Nanobody variants against alkyl hydroperoxide reductase

The target is an alkyl hydroperoxide reductase from Flavobacteriaceae: MAFSCKKPTEFSEAALQSKFYTLKQAKVRFETILNDYKGQKILIDVWASWCPDCVVSFPELKTFQKDNPELGYVFLSTDRNYASWKQAIERYQLSGDHYFMEAGLDSPFGDFLNSNWIPRYLLVDEQGSISVFKATKLKDAEITKALKK

The starting nanobody, numbered sequentially along its chain: QLQLVESGGGLVQAGGSLRLSCTASGRTHPMGWFRQGPGKEREFVASIKYSGEDTYYADSVKGRFTISRDNAKNTLYLQMNSLKSEDTAVYYCAKGLSISADGPSKSVSDVAVWGKGTRVTVSS

In silico complex, binder last:
Amino acid sequence: MAFSCKKPTEFSEAALQSKFYTLKQAKVRFETILNDYKGQKILIDVWASWCPDCVVSFPELKTFQKDNPELGYVFLSTDRNYASWKQAIERYQLSGDHYFMEAGLDSPFGDFLNSNWIPRYLLVDEQGSISVFKATKLKDAEITKALKK
Amino acid sequence: QLQLVESGGGLVQAGGSLRLSCTASGRTHPMGWFRQGPGKEREFVASIKYSGEDTYYADSVKGRFTISRDNAKNTLYLQMNSLKSEDTAVYYCAKGLSISADGPSKSVSDVAVWGKGTRVTVSS
């Protein structure tokens, strides 16, 4: 293990190659998803339909989206069941781009996150670099600080 | 704050063509076009991913309209060919909260930022 005291600022090659499914069940790599947002900051929301803390946070997320309309919003689900995932998106009216993690948190992307805690937020800058690696609340000071840069 | 400014609207005869542009004021990238015809609700027209590879169209315009973008200029385009009277509308550039890989939400409630609109009138 490299002896780094700093949080990652770049996605690893393994994370970039990790596979996700679209709502139409097309398979895409995370790198492709990330490239759709080059030039734009994005908030990544790692969640699951069975996650009570995720569901409780959705009203605050909607307020956050209203306050930060310039951001891209990428939802990465750790669900294991497509139907539950699709139903939750519609039930909670989750606006944003939605992807299903192949193999969930056991995926290369999940390994990169280095924690199984959800909800999990990452903030990614306009160049695709990580400005917030781990936040568990949208009001986290790290998110507020990074959005001002 | 993000601003979206459309241009290129005007009066055109049926069968004609018109090109709309939308310029974003910042580093964000407009995602699509909506339109509102007289006495109608605002409806989805077209969307495009940032890379330019994936496009999506309403059935009513498919084959006649082409969406494109120039990321160096923060500009979104809508080329409208074979125009019909039912294409008469105010056209809005929109930055949505979702540009699903499977297609955008057709709901106006999922739009985060609207442009001012540009009027297109198609005369018969």

The structures and binding effects described here may be plausible, but all are computed rather than measured.

What happens when the nanobody takes Y50R and D102G together? Y50, in the second binding loop (CDR2), rests against target D36 and K38 and hydrogen bonds to the K38 backbone. D102, in CDR3, hydrogen bonds to target T22 and the backbone of L23 and K24.

Prediction: The mutant scores below the starting design, which remains the current lead. It cannot be placed reliably on the target. Glycine has no side chain to make aspartate's hydrogen bonds, but either substitution could be responsible.

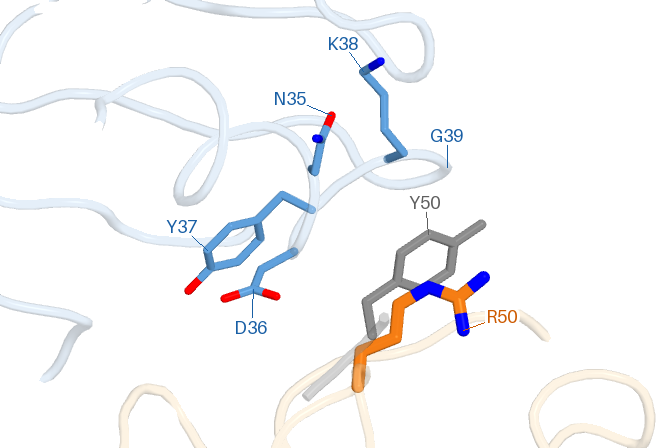
Y50R near target N35 through G39, with the old side chain gray, the new one orange and target residues blue. These views use one predicted model apiece and draw its polar contacts as dashes; some don't hold up in repeat predictions, and the text doesn't count them.

What does Y50R do alone? The tyrosine against target D36 and K38 again becomes arginine, while nanobody D102 stays.

Prediction: This mutant also scores below the lead, and its placement is uncertain. Arginine is enough to cause a drop, perhaps because a long, positive side chain sits poorly beside target K38.

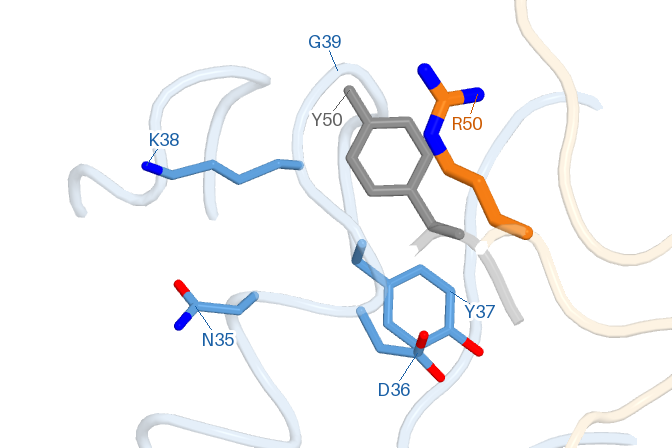
Y50R beside target D36, Y37 and K38.

How do T28I and H29I fare in CDR1? Nanobody T28 only grazes target G39, Q40 and E70, while H29 lies against target G39.

Prediction: The pair scores above the starting design and becomes the current lead. I28 meets target P69 and E70, I29 meets target Q40, and elsewhere nanobody I99 gains contact with target Y37. The branched, nonpolar side chains probably fit these target loops more closely, though their contributions cannot be separated here.

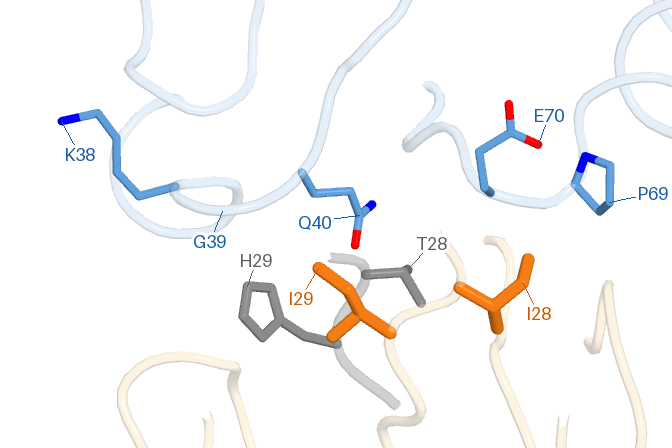
T28I and H29I with target G39, Q40, P69 and E70.

What if this lead receives Y50D and S100H? Y50 now leans on target K38 and G39, and S100, in CDR3, hydrogen bonds through its backbone to target D97.

Prediction: The mutant scores far below the lead, with no dependable model of the complex. Aspartate may be repelled by target D36, or histidine may crowd the space serine occupies.

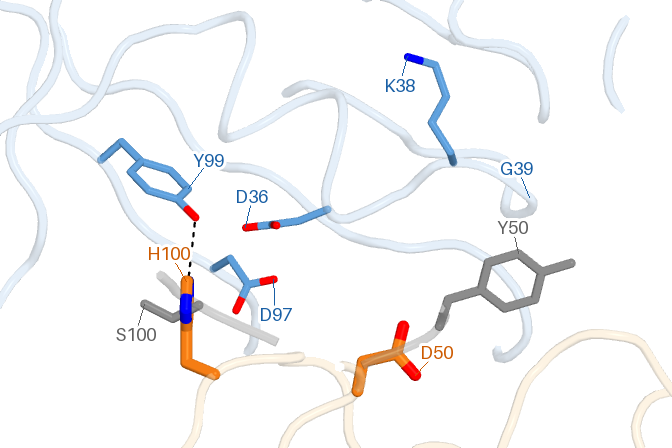
Y50D and S100H among target D36, K38, G39, D97 and Y99.

How does K95I affect the base of CDR3? Nanobody K95 lies against target P69 and E70 and hydrogen bonds to the backbone of P69 and L71.

Prediction: It scores far below the lead, and its position on the target is unresolved. Lysine can reach backbone oxygens with its charged tip. Isoleucine is shorter and its side chain cannot donate hydrogen bonds, so an anchor is probably lost.

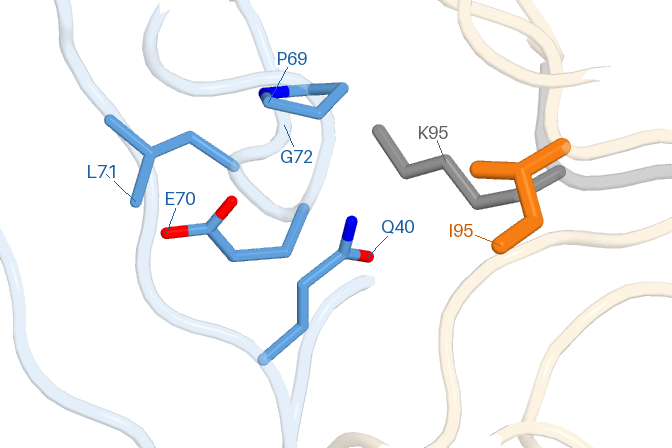
K95I beside target P69, E70 and L71.

What about D110H, toward the other end of CDR3? The aspartate hydrogen bonds to target S95.

Prediction: This mutant scores far below the lead and has no trustworthy placement. A compact carboxylate is a good partner for a serine hydroxyl, and the larger, mostly neutral histidine may not reproduce that geometry.

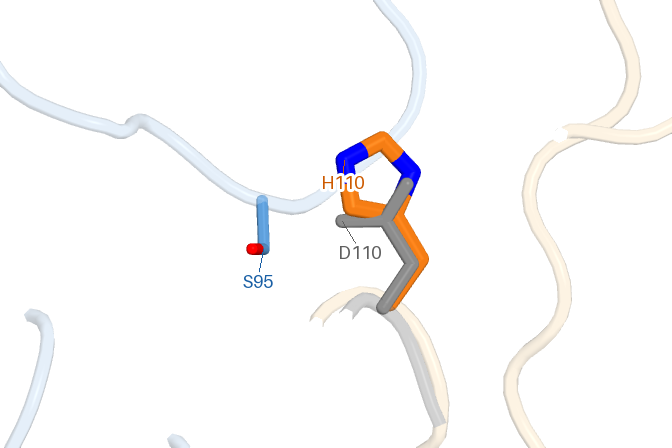
D110H near target S95, with the mutant laid onto the earlier design's pose.

What follows from L97N in CDR3? The nanobody's leucine sits against target Y73 and S95.

Prediction: The mutant scores about level with the lead, so leucine is kept. N97 still touches both target residues, adding a hydrogen bond to S95 and a backbone-to-backbone one with Y73. Asparagine is close to leucine in size, and its polar contacts may offset the loss of nonpolar surface.

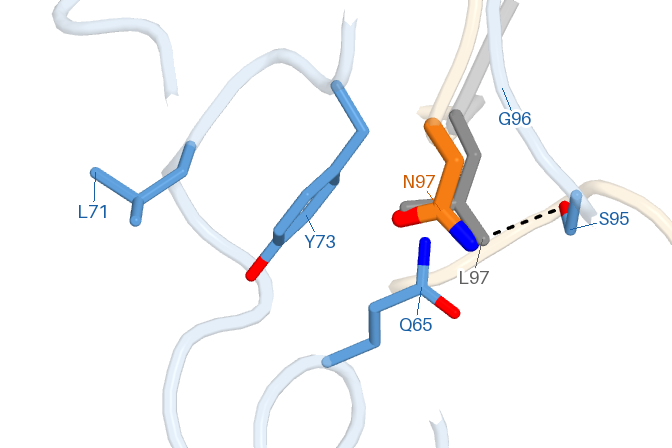
L97N with target Q65, Y73 and S95.

How do K49V and A101L behave together? K49, in CDR2, forms a salt bridge with target D36. A101, in CDR3, only brushes target V28, D36 and Y99.

Prediction: Together they score far below the lead, leaving the bound arrangement unclear. Valine cannot form the salt bridge, and leucine may need more room than alanine leaves. Either could account for the drop.

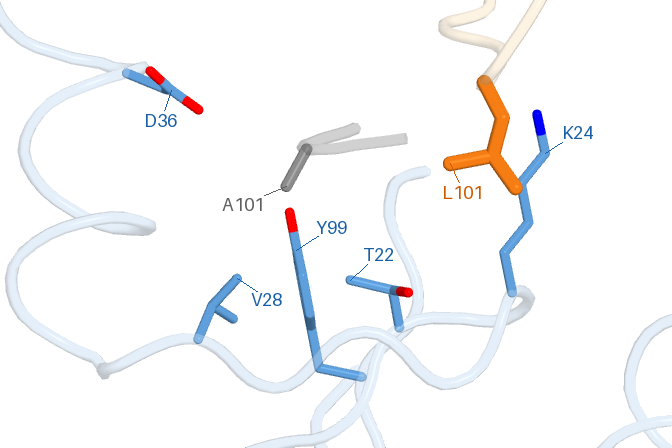
A101L near target V28, D36 and Y99, with the mutant laid onto the earlier design's pose.

What is the effect of S98Y? This CDR3 serine lies against target G96 and hydrogen bonds to target D97.

Prediction: Tyrosine scores far below serine, and the complex is too uncertain to assign new contacts. The loop runs close to the target's backbone here, so an aromatic ring probably does not fit.

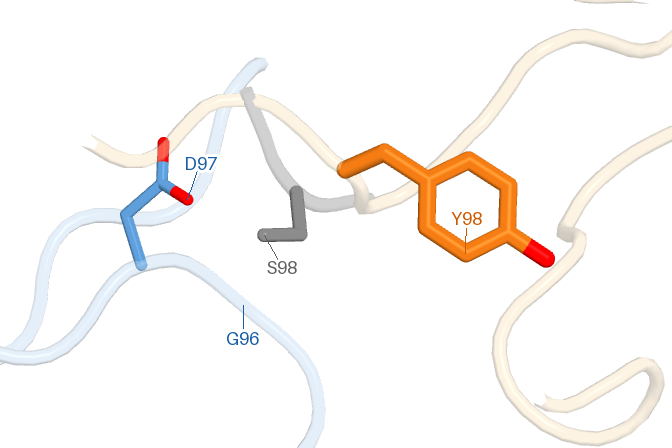
S98Y beside target G96 and D97.

And I99Y, one residue along? Nanobody I99 touches target Y37, while its backbone hydrogen bonds to target D97.

Prediction: The mutant scores far below the lead and finds no convincing position on the target. Tyrosine could in principle keep the backbone bond, so the likelier problem is a long, polar-tipped ring in a spot suited to a compact hydrocarbon.

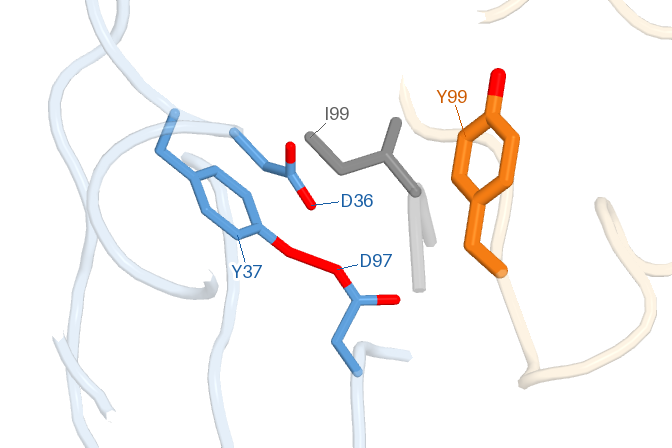
Nanobody I99Y with target D36, Y37 and D97.

What does L97A do? It trims the leucine that contacts target Y73 and S95 to a methyl group.

Prediction: Alanine scores below the lead. It makes only faint contact with target Y73, S95 and G96. Since asparagine is tolerated here, reaching this surface seems to matter more than being hydrophobic.

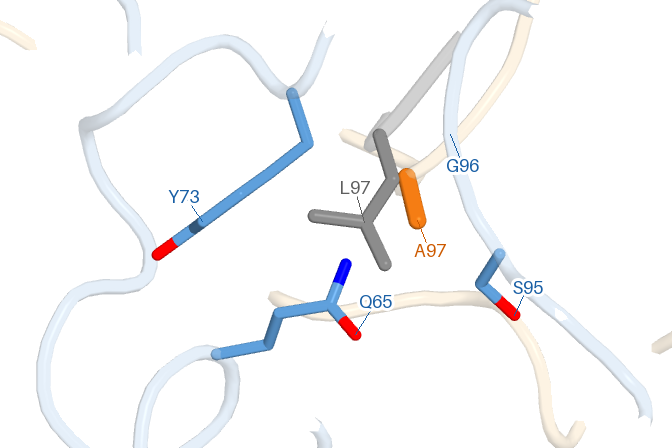
L97A near target Y73, S95 and G96.

What if L97I is combined with D110I? Both nanobody residues meet target S95, D110 through a hydrogen bond, and L97 also touches target Y73.

Prediction: The combination scores far below the lead, without a reliable structure for the complex. Losing the aspartate may be enough, as D110H suggests, so this says little about isoleucine at position 97.

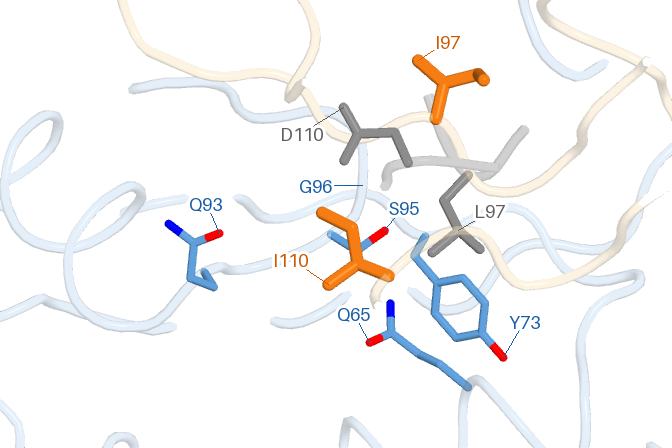
L97I and D110I around target Y73, Q93 and S95.

Where do R27S and S100D leave the design? R27, in CDR1, touches target E70 and hydrogen bonds to the backbone of target L147, though it sits near the like charge of target K41. The S100 backbone bonds to target D97.

Prediction: The mutant scores far below the lead, and how it would sit is unclear. Serine lacks arginine's reach, while the new aspartate may bring negative charge too close to target D36 and D97. Neither effect is isolated.

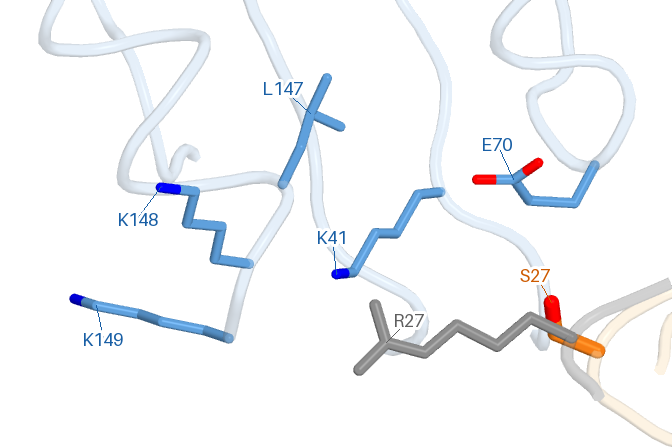
R27S with target K41, E70 and L147 through K149.

How does I29T compare? The lead's CDR1 isoleucine rests against target Q40.

Prediction: Threonine scores far below the lead, and its contacts cannot be modelled with confidence. It branches like isoleucine but is smaller and polar, suggesting that this position benefits from isoleucine's nonpolar bulk.

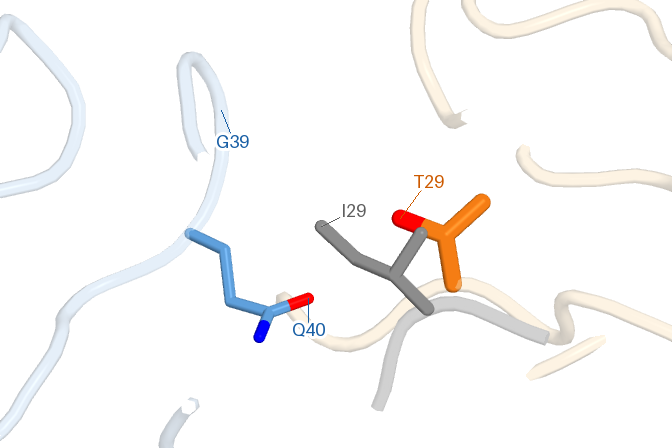
I29T near target G39 and Q40, with the mutant laid onto the earlier design's pose.

What comes of Y50T in CDR2? The lead's tyrosine lies across target K38 and G39.

Prediction: The mutant scores far above the lead and replaces it, carrying T28I and H29I along. T50 hydrogen bonds to the backbone of target D36. Nanobody L2 gains contact with target P69, and S100 gains a hydrogen bond to target Y99. Meanwhile, I28 loses contact with target E70, and S98 loses its bond to target D97. A short side chain with a hydroxyl may let the whole nanobody settle more favorably.

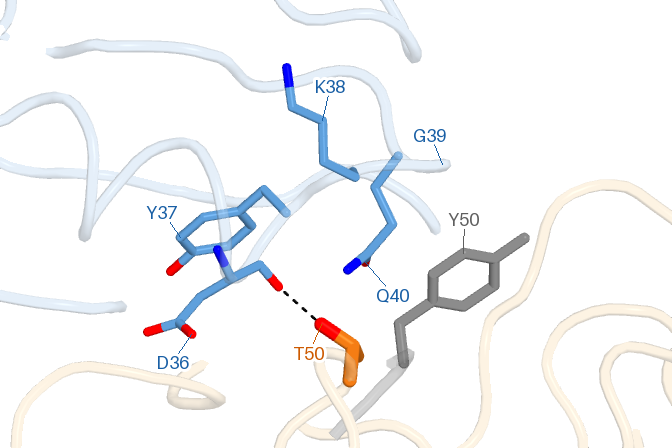
Y50T beside target D36 through Q40.

What happens with I29H and A112L? In the current lead, I29 contacts target G39 and Q40, and A112, late in CDR3, contacts target P69.

Prediction: This pair scores far below the lead. L112 still meets target P69, but H29 only skims target Q40. Nanobody S100 loses its hold on target D36 and Y37, although S98 regains its bond to target D97 and I99 reaches target D36. Poorer packing at position 29 would agree with I29T, but the larger leucine may contribute too.

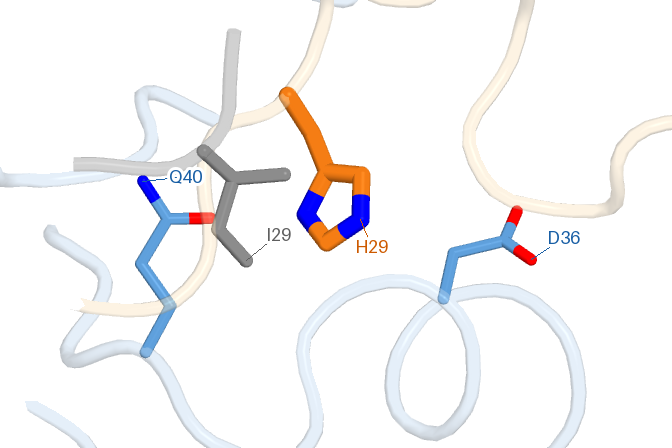
I29H near target D36 and Q40, with the old binder laid onto the new pose.

How does the lead respond to I99H? Its isoleucine sits against target Y37, with a backbone hydrogen bond to target D97.

Prediction: Histidine scores far below the lead. It keeps those contacts and adds a hydrogen bond to target Q40, so its own contacts do not explain the drop. The cost may lie next door, where nanobody S100 loses its hydrogen bond to target D36 and its packing against D36 and Y37.

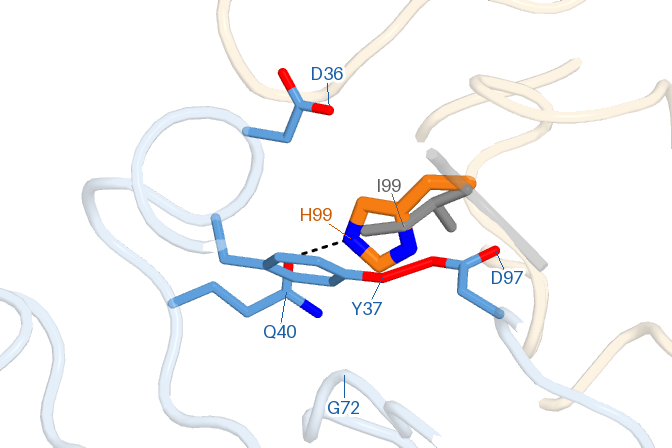
I99H among target D36, Y37, Q40 and D97.

What does D102S change? This CDR3 aspartate nestles against target T22 and K24, hydrogen bonding to T22 and the backbone of L23 and K24.

Prediction: The mutant scores far below the lead. S102 makes only glancing contact with target L23, D97 and H98. A carboxylate can accept hydrogen bonds from a hydroxyl and backbone amides at once, and serine probably lacks the reach and charge to stand in.

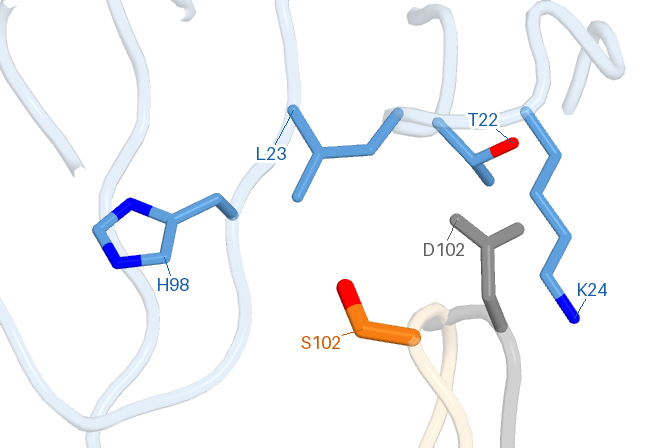
D102S with target T22, L23, K24 and H98.

The best design overall carries T28I, H29I and Y50T: QLQLVESGGGLVQAGGSLRLSCTASGRIIPMGWFRQGPGKEREFVASIKTSGEDTYYADSVKGRFTISRDNAKNTLYLQMNSLKSEDTAVYYCAKGLSISADGPSKSVSDVAVWGKGTRVTVSS

It scores far above the starting nanobody, and its interface is predicted with moderate confidence.

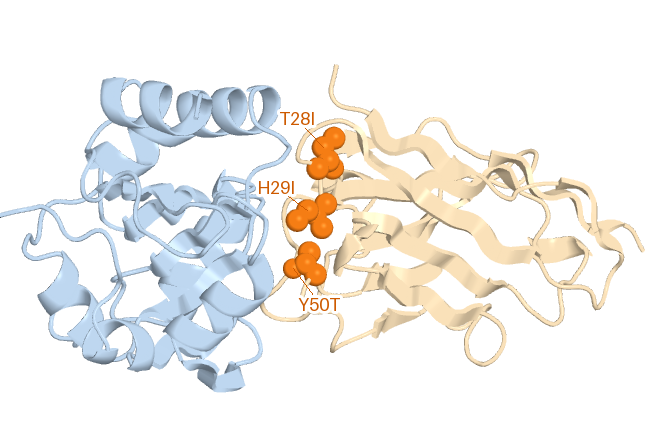
The final complex, with the target pale blue, the nanobody pale orange and side chains that differ from the start as orange spheres.

Against this target, the predictions favor a CDR3 held by well-placed polar side chains: K95 for the target backbone at P69 and L71, D102 for target T22 through K24, and D110 for target S95. Between them, they favor a small serine at nanobody position 98 and isoleucine at 99, against target Y37. Position 97 accepts leucine or asparagine, both long enough to reach target Y73 and S95.

In the other loops, the favored choices are a nonpolar isoleucine at 29, against target G39 and Q40, and a small, hydrogen-bonding threonine at 50, beside target D36. Nanobody R27, I28, K49, S100, A101 and A112 are reasonable to keep, though the evidence for each comes only from paired substitutions.

The predictions argue against rings at 98 and 99, arginine at 50, shrinking 29 to threonine or 97 to alanine, and giving up the charged side chains at 95, 102 and 110. They also suggest that an added hydrogen bond is a poor trade when it unsettles the neighboring contacts.